# Tuning an antibody Fv against a bacterial ACT domain protein

The starting design is an antibody Fv that sits across the β-strands of its target, an ACT domain-containing protein from Rhodospirillales. No binding was measured: every structure and outcome here is a computed prediction.

Target sequence: MSLTPFRSAATEPQSSTACFSVHAVADAGVMPRVMEAFAKRGLVPTTWYSTVRNVQRDDLQIDIQVRDMHHDQREKLAAALRRIVGVEVVLTAEKDAVALSA

Starting design: VH: EVQLVQSGAEVKKPGASVKVSCKASGYTFTSANIYWVRQAPGQGLEWIGEIIPRFGATNFNEKFKSRATLTVDTSTSTAYLELSSLRSEDTAVYYCARDYGVDYWGQGTLVTVSS VL: DIQMTQSPSSLSASVGDRVTITCKASQNIRKYLAWFQQKPGKAPKGLIYSASKLESGVPSRFSGSGSGTDFTLTISSLQPEDFATYYCQQYVQQPRTFGQGTKVEIK

Modelled complex:
């Protein structure tokens, strides 16, 4: 007889904050499409900053923070974001406990 | 005009740590990400990782993840790379670069690790 | 990880020559490829982003083309200041990866 506790796919759930930097064309439809990717996964961003840059490229940057995301989940969401019409580049990151010095 | 100005050359012994600074000017610091790259003598370019200055959030090449720390000080528009447990193979020029302007790199910081 | 492979590893050319360098990605990177120029002892300098868009201040003799997995940097008429090592970089996903470089030398 073997009683093994069931565990999730990771050896240690990384209760880290997932961050995304989304670079997109400055088009009105992009932010709703990006937000929908979070909504349909039941995710509520804890922080959302959107900025239209006035540099020559004239693009939209959306910096998004979501708590309690597993590494694999973050990478899959990043891949989904990259497929959105108008999204050009998606960079992902995690919030490191020692990353802030501001 | 966009500039990234790095700290000066360092000479370190194996096992030590080094902290390289990268001061940004000429743009809104939180409007672009900073990534770090190194180049060993006579070799190509290797991505170390990058940081989202707005959040202080980082992503690393797995090769460096256990030894590298990236931070920012938004009040001084400065990014930092710290690499610990240095080995002789860590001898390289370390560069910071802005992710959205591929033409904006720091001048490089030579880190020499020797006994 | 996405591997980037450049060809050739080196080439010799004369001033005025047309030079072509290729970069191949191990998987589809759409258009998210950049080209850099590096001279000895200097930091890399960005030339092209989004496969074909010229950075500000880069001479028009530089051009880029390609999409998906196959990319080309062309120098239409090589100048003395163009002798350098050239790198491609994919930035569609992390980790960012670079080609091994192409050294363009004086014949």
């Amino acid at each position: 007889m073997s009683l093994t506790p069931f565990r999730s796919a990771a050896t240690e759930p990384q209760s880290s904050t997932a961050c995304f930097s989304v670079h997109a064309v400055a088009d009105a439809g992009v932010m709703p499409r990006v937000m929908e990717a979070f909504a349909k996964r039941g995710l509520v961003p804890t922080t959302w900053y959107s900025t239209v840059r006035n540099v020559q490229r004239d693009d939209l940057q959306i910096d998004i923070q979501v708590r309690d995301m597993h590494h694999d989940q973050r990478e899959k969401l990043a891949a989904a974001l990259r497929r959105i019409v108008g999204v050009e580049v998606v960079l992902t990151a995690e919030k490191d406990a020692v990353a802030l010095s501001a | 005009e966009v500039q990234l100005v790095q700290s000066g050359a360092e000479v370190k012994k194996p096992g030590a740590s080094v902290k390289v600074s990268c001061k940004a000017s000429g743009y809104t610091f939180t409007s672009a990400n900073i990534y770090w790259v190194r180049q060993a003598p006579g070799q190509g370019l290797e991505w170390i990782g990058e940081i989202i200055p707005r959040f202080g959030a980082t992503n690393f090449n797995e090769k460096f993840k256990s030894r590298a720390t990236l931070t920012v000080d938004t009040s001084t528009s400065t990014a930092y790379l710290e690499l610990s447990s240095l080995r002789s193979e860590d001898t390289a020029v370390y560069y910071c670069a802005r992710d959205y302007g591929v033409d904006y790199w720091g001048q490089g910081t030579l880190v020499t690790v020797s006994s | 990880d996405i591997q980037m492979t450049q060809s050739p590893s080196s080439l010799s050319a004369s001033v005025g020559d047309r030079v072509t360098i290729t970069c191949k990605a191990s998987q589809n990177i759409r258009k998210y490829l950049a080209w850099f120029q590096q001279k000895p002892g200097k930091a890399p300098k960005g030339l092209i982003y989004s496969a074909s868009k010229l950075e500000s201040g880069v001479p028009s003799r530089f051009s880029g083309s390609g999409s998906g997995t196959d990319f080309t940097l062309t120098i239409s008429s090589l100048q003395p200041e163009d002798f350098a090592t050239y790198y491609c970089q994919q930035y569609v996903q992390q980790p960012r990866t670079f080609g091994q470089g192409t050294k363009v030398e004086i014949k």

Numbering runs sequentially along each chain, without an antibody numbering scheme. The heavy-chain CDR-H2 loop covers target Cys19, Asp63 and Ala93, while CDR-H3 reaches target His23 and Arg53. The light chain meets target Arg57, Arg82 and the strand from Glu88 to Thr92. Each mutant is built from, and compared with, the best design so far, called the template.

## Mutant 1

Could leucine in place of heavy-chain Glu50, with threonine in place of heavy-chain Phe55, cost the binder some grip? Yes, the predicted grip loosens sharply.

In CDR-H2, the phenylalanine ring lies against target Cys19, Thr47, Asp63, Ile64 and Gln65. Threonine keeps only the Gln65 contact and a backbone hydrogen bond to target Lys95. Leu50 sits closer against target Leu91 than glutamate did. Losing the ring probably hurts, though the swaps are not separated.

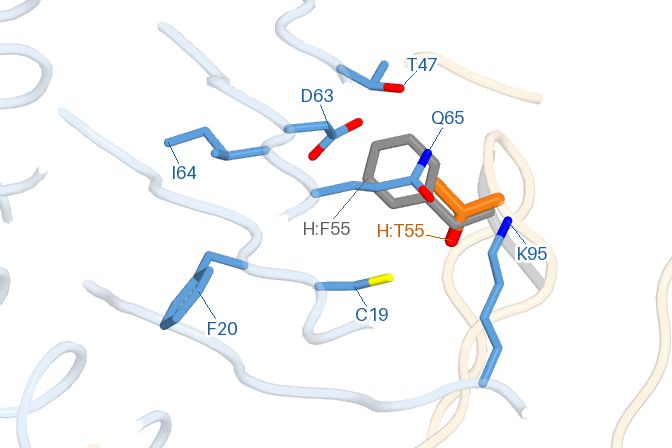
Threonine in place of heavy-chain Phe55 near target Cys19, Asp63 and Gln65, with the old side chain gray, the new one orange and target residues blue. The close-ups each come from a single predicted structure, whose polar contacts are dashed; the discussion ignores those that don't recur across predictions.

## Mutant 2

How does leucine in place of heavy-chain Ile52 rate: better binder, worse binder, or equivalent? A much worse binder, by prediction.

This CDR-H2 isoleucine nestles against target Cys19, Ser21 and Ala93, which leucine only grazes. Nearby, heavy-chain Thr58 loses its backbone hydrogen bond with target Glu94. The two side chains are isomers, so the position of the branch seems to matter.

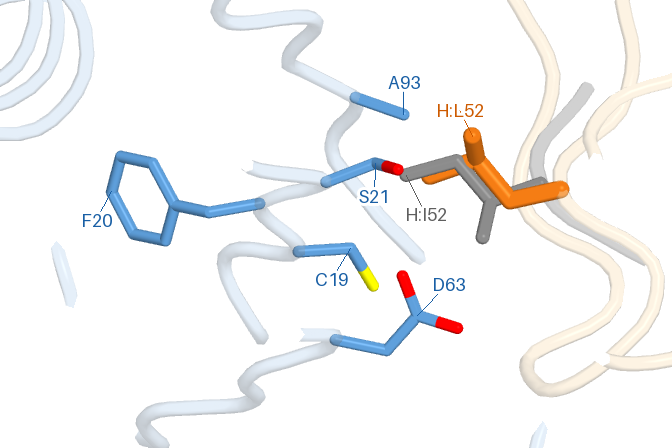
Leucine in place of heavy-chain Ile52, with target Cys19, Ser21 and Ala93.

## Mutant 3

Does lysine in place of heavy-chain Glu50, with alanine in place of heavy-chain Asn59, make this a weaker binder? Yes, it is predicted to be far weaker.

Asn59 hydrogen-bonds to the side chain and backbone of target Thr92, which alanine's methyl group cannot do. Lysine reverses a charge at the edge of target Leu91. The mutant cannot be placed reliably on the target, and either swap could be responsible.

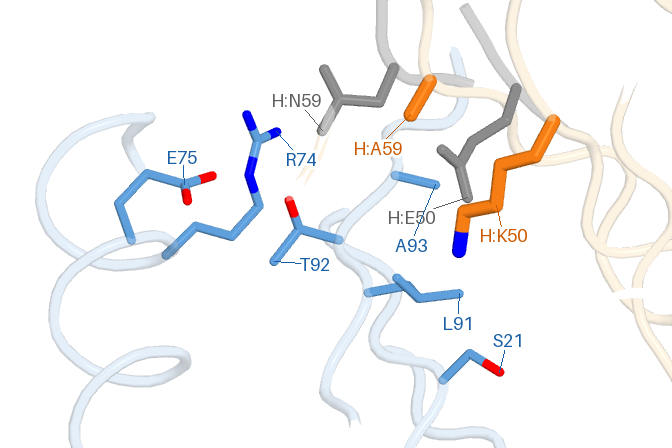
Alanine in place of heavy-chain Asn59 and lysine in place of heavy-chain Glu50, with target Leu91 and Thr92.

## Mutant 4

Is alanine in place of heavy-chain Ser31 a neutral change for binding? Yes, it is predicted to be about neutral.

This CDR-H1 serine only brushes target Arg53 and Gln61. Alanine does likewise and also skims target Thr51, so the hydroxyl appears dispensable. The template keeps serine.

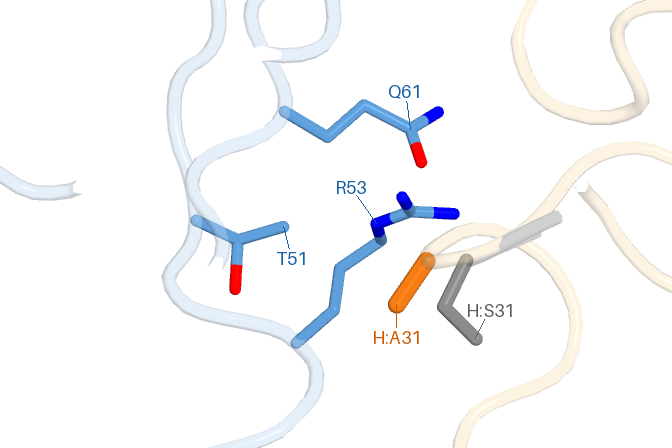
Alanine in place of heavy-chain Ser31, with target Thr51, Arg53 and Gln61.

## Mutant 5

Could tryptophan in place of heavy-chain Phe55 loosen the binder's grip? Yes, the modelled grip is far looser.

No trustworthy bound arrangement emerges, so the new contacts are unknown. The larger indole may not fit where phenylalanine sits, between target Cys19 and Gln65.

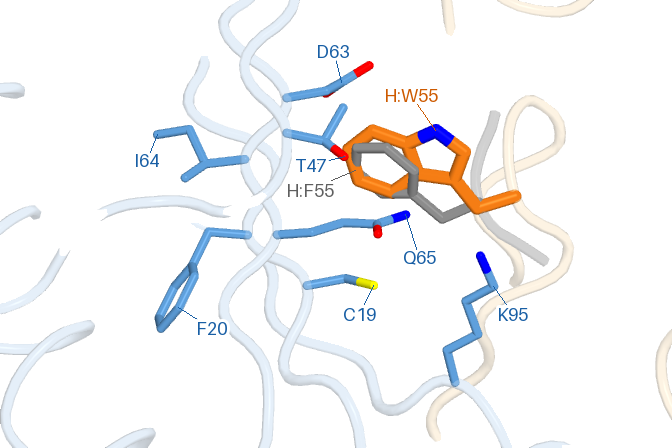
Tryptophan in place of heavy-chain Phe55, with target Cys19, Thr47 and Gln65.

## Mutant 6

With tryptophan in place of light-chain Val92, is the binder better, worse, or equivalent? Better, the prediction says.

This CDR-L3 valine holds target Arg82 through a backbone hydrogen bond. Tryptophan keeps that bond and also rests against the arginine. A broad aromatic ring suits arginine's long chain and flat, charged tip, which plausibly explains the gain. This mutant becomes the template.

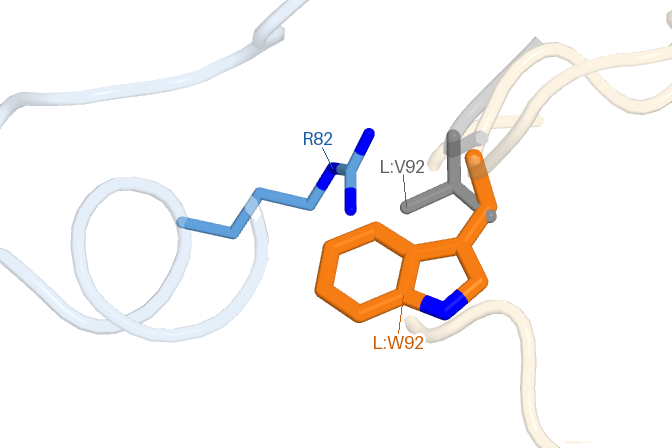
Tryptophan in place of light-chain Val92, with target Arg82.

## Mutant 7

Does tyrosine in place of heavy-chain Phe55 weaken binding? Yes, predicted binding is much weaker.

Tyrosine keeps most of the ring's contacts and adds hydrogen bonds to target Thr47 and the backbone of target Asp63 and Ile64. Elsewhere, heavy-chain Ile52 leaves target Ala93, heavy-chain Lys65 loses its salt bridge to target Glu94, and light-chain Arg30 releases target Arg82. Accommodating the hydroxyl may shift the whole binder.

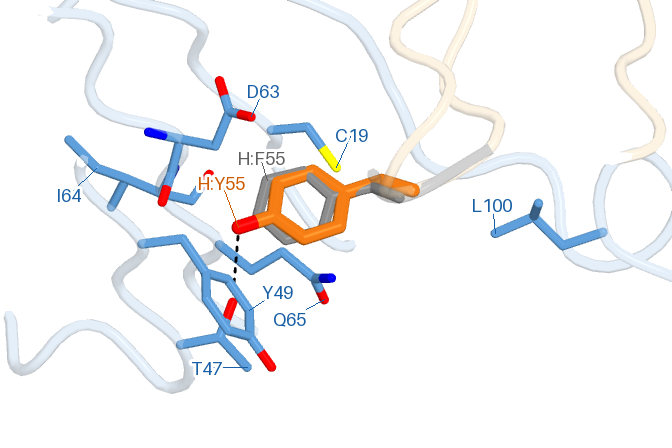
Tyrosine in place of heavy-chain Phe55, with target Thr47, Asp63 and Ile64.

## Mutant 8

Is arginine in place of light-chain Lys53 neutral for binding? No, it is predicted to be detrimental.

Neither residue makes lasting contact with the target from this CDR-L2 position, and the charge is conserved. Heavy-chain Tyr100 even gains contact with target Arg57. The contacts do not explain the loss.

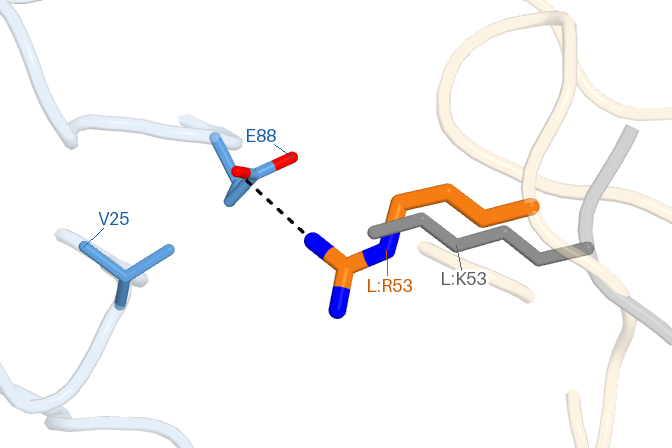
Arginine in place of light-chain Lys53, with target Val25 and Glu88.

## Mutant 9

Could proline in place of light-chain Tyr32 cost the binder some grip? No, the predicted grip tightens.

The CDR-L1 tyrosine touches target Glu88 and Val89 and hydrogen-bonds to the Glu88 backbone. Proline retains only the nonpolar Val89 contact. Lost contacts do not explain a gain, but proline may stiffen the loop in a useful shape. The template now carries Pro32.

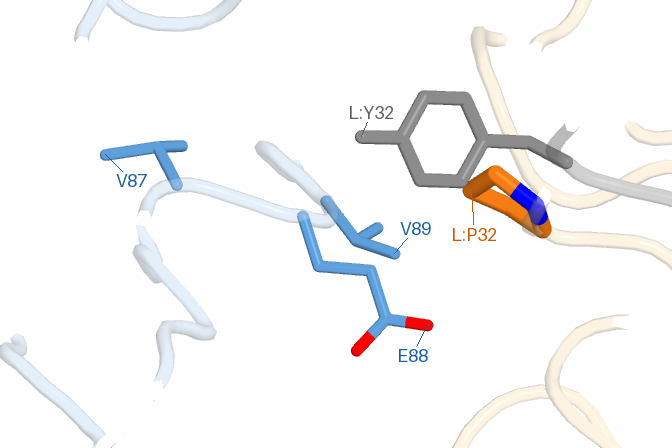
Proline in place of light-chain Tyr32, with target Glu88 and Val89.

## Mutant 10

Take isoleucine in place of heavy-chain Phe55 and alanine in place of light-chain Gln94: better binder, worse binder, or equivalent? A far worse binder, as computed.

Isoleucine reaches target Cys19 and Gln65 but misses Thr47, Asp63 and Ile64. In CDR-L3, alanine gives up glutamine's hydrogen bonds to target Thr92 and its contact with Leu91. Heavy-chain Asn33 also loses its bond to target Ser21. Both swaps may contribute.

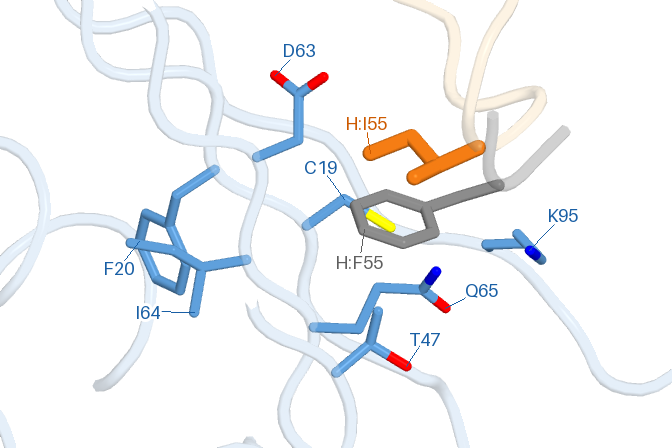
Isoleucine in place of heavy-chain Phe55, with target Cys19, Asp63 and Gln65.

## Mutant 11

Does leucine in place of heavy-chain Asn33, with histidine in place of light-chain Gln94, make a weaker binder? Yes, far weaker in the prediction.

In CDR-H1, leucine still touches target Leu91 but cannot reproduce asparagine's hydrogen bond to target Ser21. Histidine only skims target Leu91 and Thr92, forfeiting glutamine's bonds. Both positions lose a well-placed amide, and the blame cannot be divided.

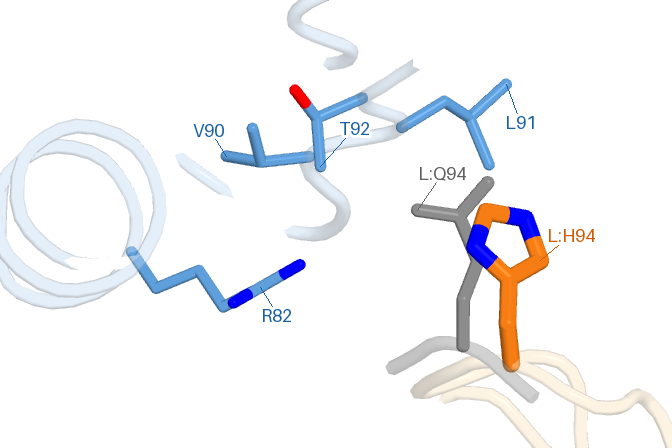
Histidine in place of light-chain Gln94, with target Leu91 and Thr92.

## Mutant 12

Is tyrosine in place of light-chain Gln93 a neutral change? Yes, predicted binding hardly moves.

This CDR-L3 glutamine only grazes target Arg82, and tyrosine finds no stable partner, so the position seems peripheral. Light-chain Trp92 picks up contact with target Glu88 without evident benefit. The template keeps glutamine.

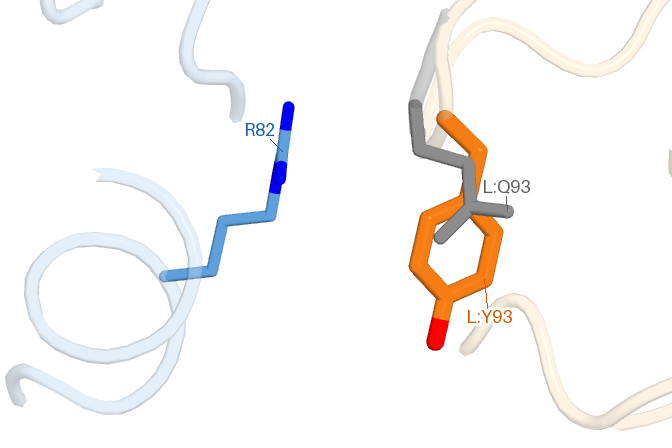
Tyrosine in place of light-chain Gln93, with target Arg82.

## Mutant 13

Could asparagine in place of light-chain Glu55 loosen the grip? No, the modelled grip stays about as before.

A salt bridge from CDR-L2 to target Arg57 becomes a hydrogen bond, and a few contacts shift elsewhere. A neutral polar partner apparently serves this arginine about equally well. The swap is not kept.

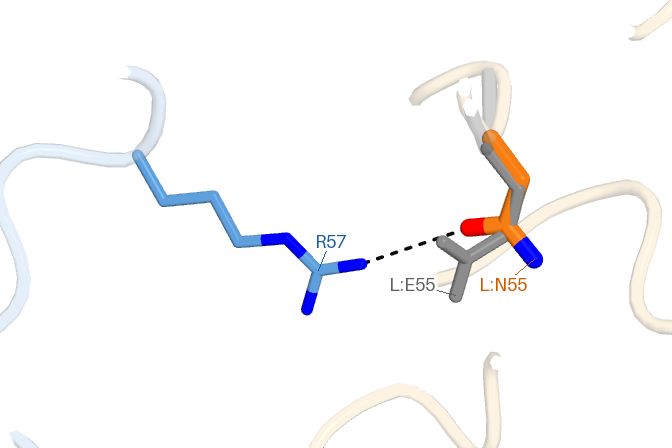
Asparagine in place of light-chain Glu55, with target Arg57.

## Mutant 14

How does lysine in place of light-chain Gln94 rate: better, worse, or equivalent? A worse binder, by prediction.

Lysine loses the hydrogen bonds to target Thr92 and brings a positive charge near target Arg74. Heavy-chain Ile52 also slips off target Cys19 and Ala93. Repulsion may contribute, but alanine and histidine lacked the Thr92 bonds too, suggesting that those bonds matter.

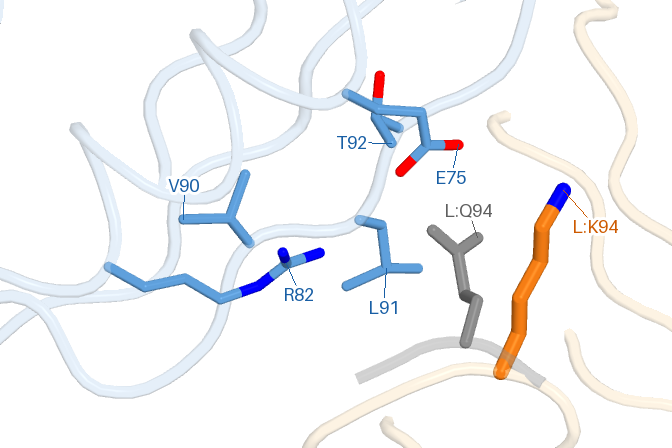
Lysine in place of light-chain Gln94, with target Leu91 and Thr92.

## Mutant 15

Does aspartate in place of heavy-chain Glu50, with alanine in place of heavy-chain Gly56, make a weaker binder? No, it is predicted to be stronger.

Aspartate keeps the negative charge but draws back from target Leu91. Alanine, like glycine, only brushes target Lys95. Light-chain Trp92 loses its backbone bond to target Arg82, so the contacts offer no explanation. CDR-H2 may be better settled, but neither swap can be credited alone. Both enter the template.

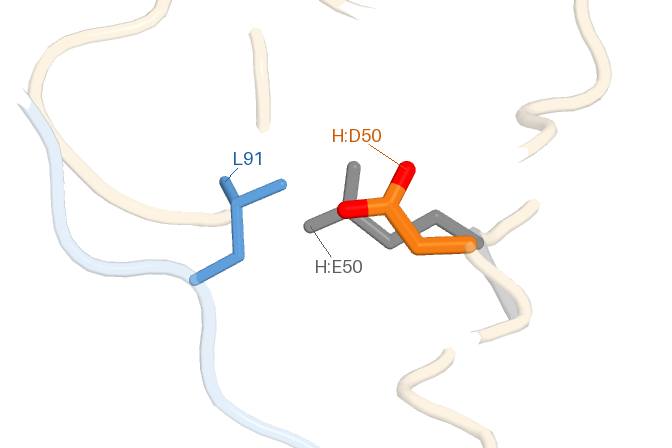
Aspartate in place of heavy-chain Glu50, with target Leu91.

## Mutant 16

Is aspartate in place of light-chain Ser50 neutral for binding? Yes, roughly neutral in the prediction.

This CDR-L2 serine lightly touches target Glu88, so aspartate puts like charges close together. Meanwhile light-chain Trp92 regains its backbone bond to target Arg82. The effects may cancel, or both may be small. The template is unchanged.

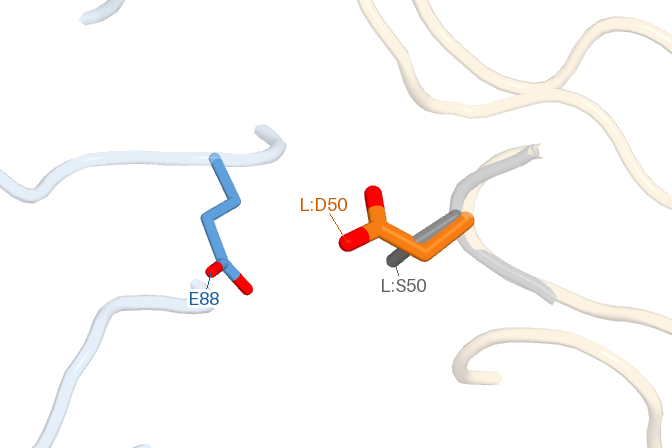
Aspartate in place of light-chain Ser50, with target Glu88.

## Mutant 17

Could isoleucine in place of heavy-chain Phe55, with phenylalanine in place of heavy-chain Ala57, cost some grip? Yes, the predicted grip loosens greatly.

Isoleucine loses target Thr47, Ile64 and the backbone bond to Lys95. Phe57 touches target Cys19 and Ala93, as alanine did, but trades Glu94 for Thr92. Heavy-chain Thr58 loses its backbone bond to target Glu94. The relocated ring may pry CDR-H2 off this strand, though neither swap is isolated.

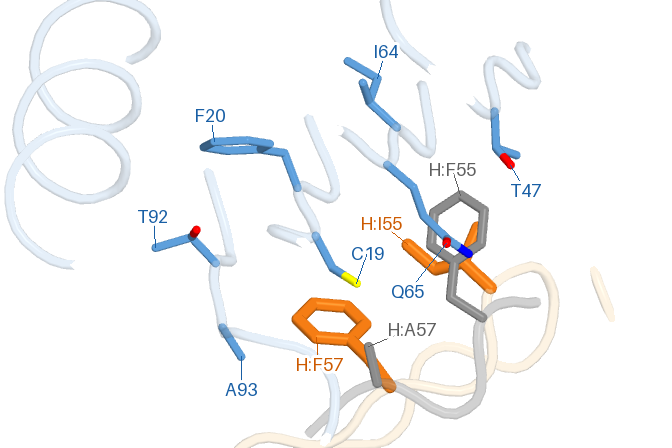
Isoleucine in place of heavy-chain Phe55 and phenylalanine in place of heavy-chain Ala57, with target Cys19, Gln65 and Ala93.

## Mutant 18

With glutamate in place of heavy-chain Asp103, is the binder better, worse, or equivalent? About equivalent, as computed.

This CDR-H3 aspartate only skirts target Arg53 and Arg57, and the longer glutamate engages neither consistently. There seems to be little here to gain or lose, and the template keeps aspartate.

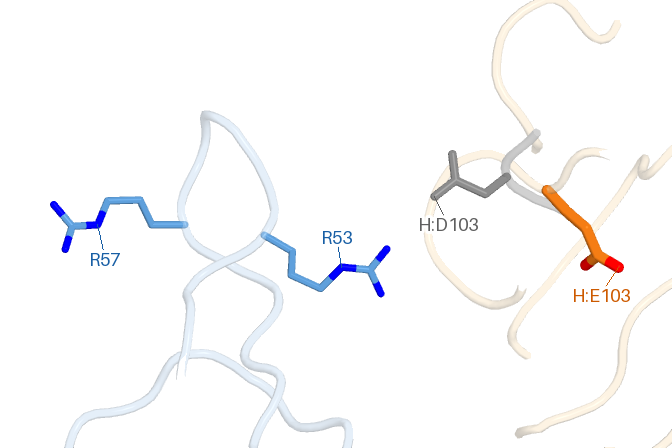
Glutamate in place of heavy-chain Asp103, with target Arg53 and Arg57.

## The final design

Mutant 15 is the best overall, carrying heavy-chain Asp50 and Ala56 with light-chain Pro32 and Trp92. It is predicted to bind far better than the starting design, and its interface is modelled with confidence.

Final sequence: VH: EVQLVQSGAEVKKPGASVKVSCKASGYTFTSANIYWVRQAPGQGLEWIGDIIPRFAATNFNEKFKSRATLTVDTSTSTAYLELSSLRSEDTAVYYCARDYGVDYWGQGTLVTVSS VL: DIQMTQSPSSLSASVGDRVTITCKASQNIRKPLAWFQQKPGKAPKGLIYSASKLESGVPSRFSGSGSGTDFTLTISSLQPEDFATYYCQQYWQQPRTFGQGTKVEIK

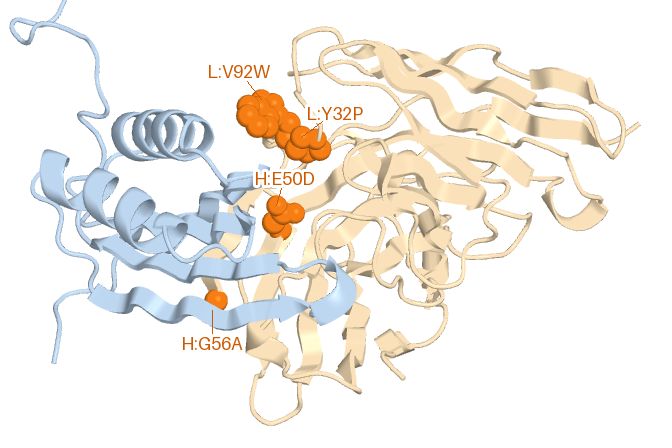
The final complex, with the target pale blue, the binder pale orange and side chains that differ from the start as orange spheres.

## What this target wants

The predictions favor a precisely fitted CDR-H2 over the target strands bearing Cys19, Asp63 and Ala93. That means β-branched isoleucine at heavy-chain 52, phenylalanine at 55 and probably a small residue at 57. Heavy-chain Arg54 and Thr58, never swapped, add a salt bridge to target Asp63 and a backbone bond to target Glu94.

They also favor amides at light-chain 94 and heavy-chain 59 for target Thr92, and at heavy-chain 33 for target Ser21, although only Gln94 was tested alone.

The predicted gains lie around this core: tryptophan at light-chain 92 against target Arg82, proline at light-chain 32 against target Val89, and heavy-chain Asp50 paired with Ala56. Heavy-chain 31 and 103 and light-chain 50, 55 and 93 tolerate the swaps tried.

The predictions disfavor enlarging, shrinking or hydroxylating heavy-chain Phe55, and placing lysine at light-chain 94, near target Arg74. Even conservative swaps, such as leucine at heavy-chain 52 or arginine at light-chain 53, are best avoided, and extra hydrogen bonds are no bargain if the surrounding fit is lost.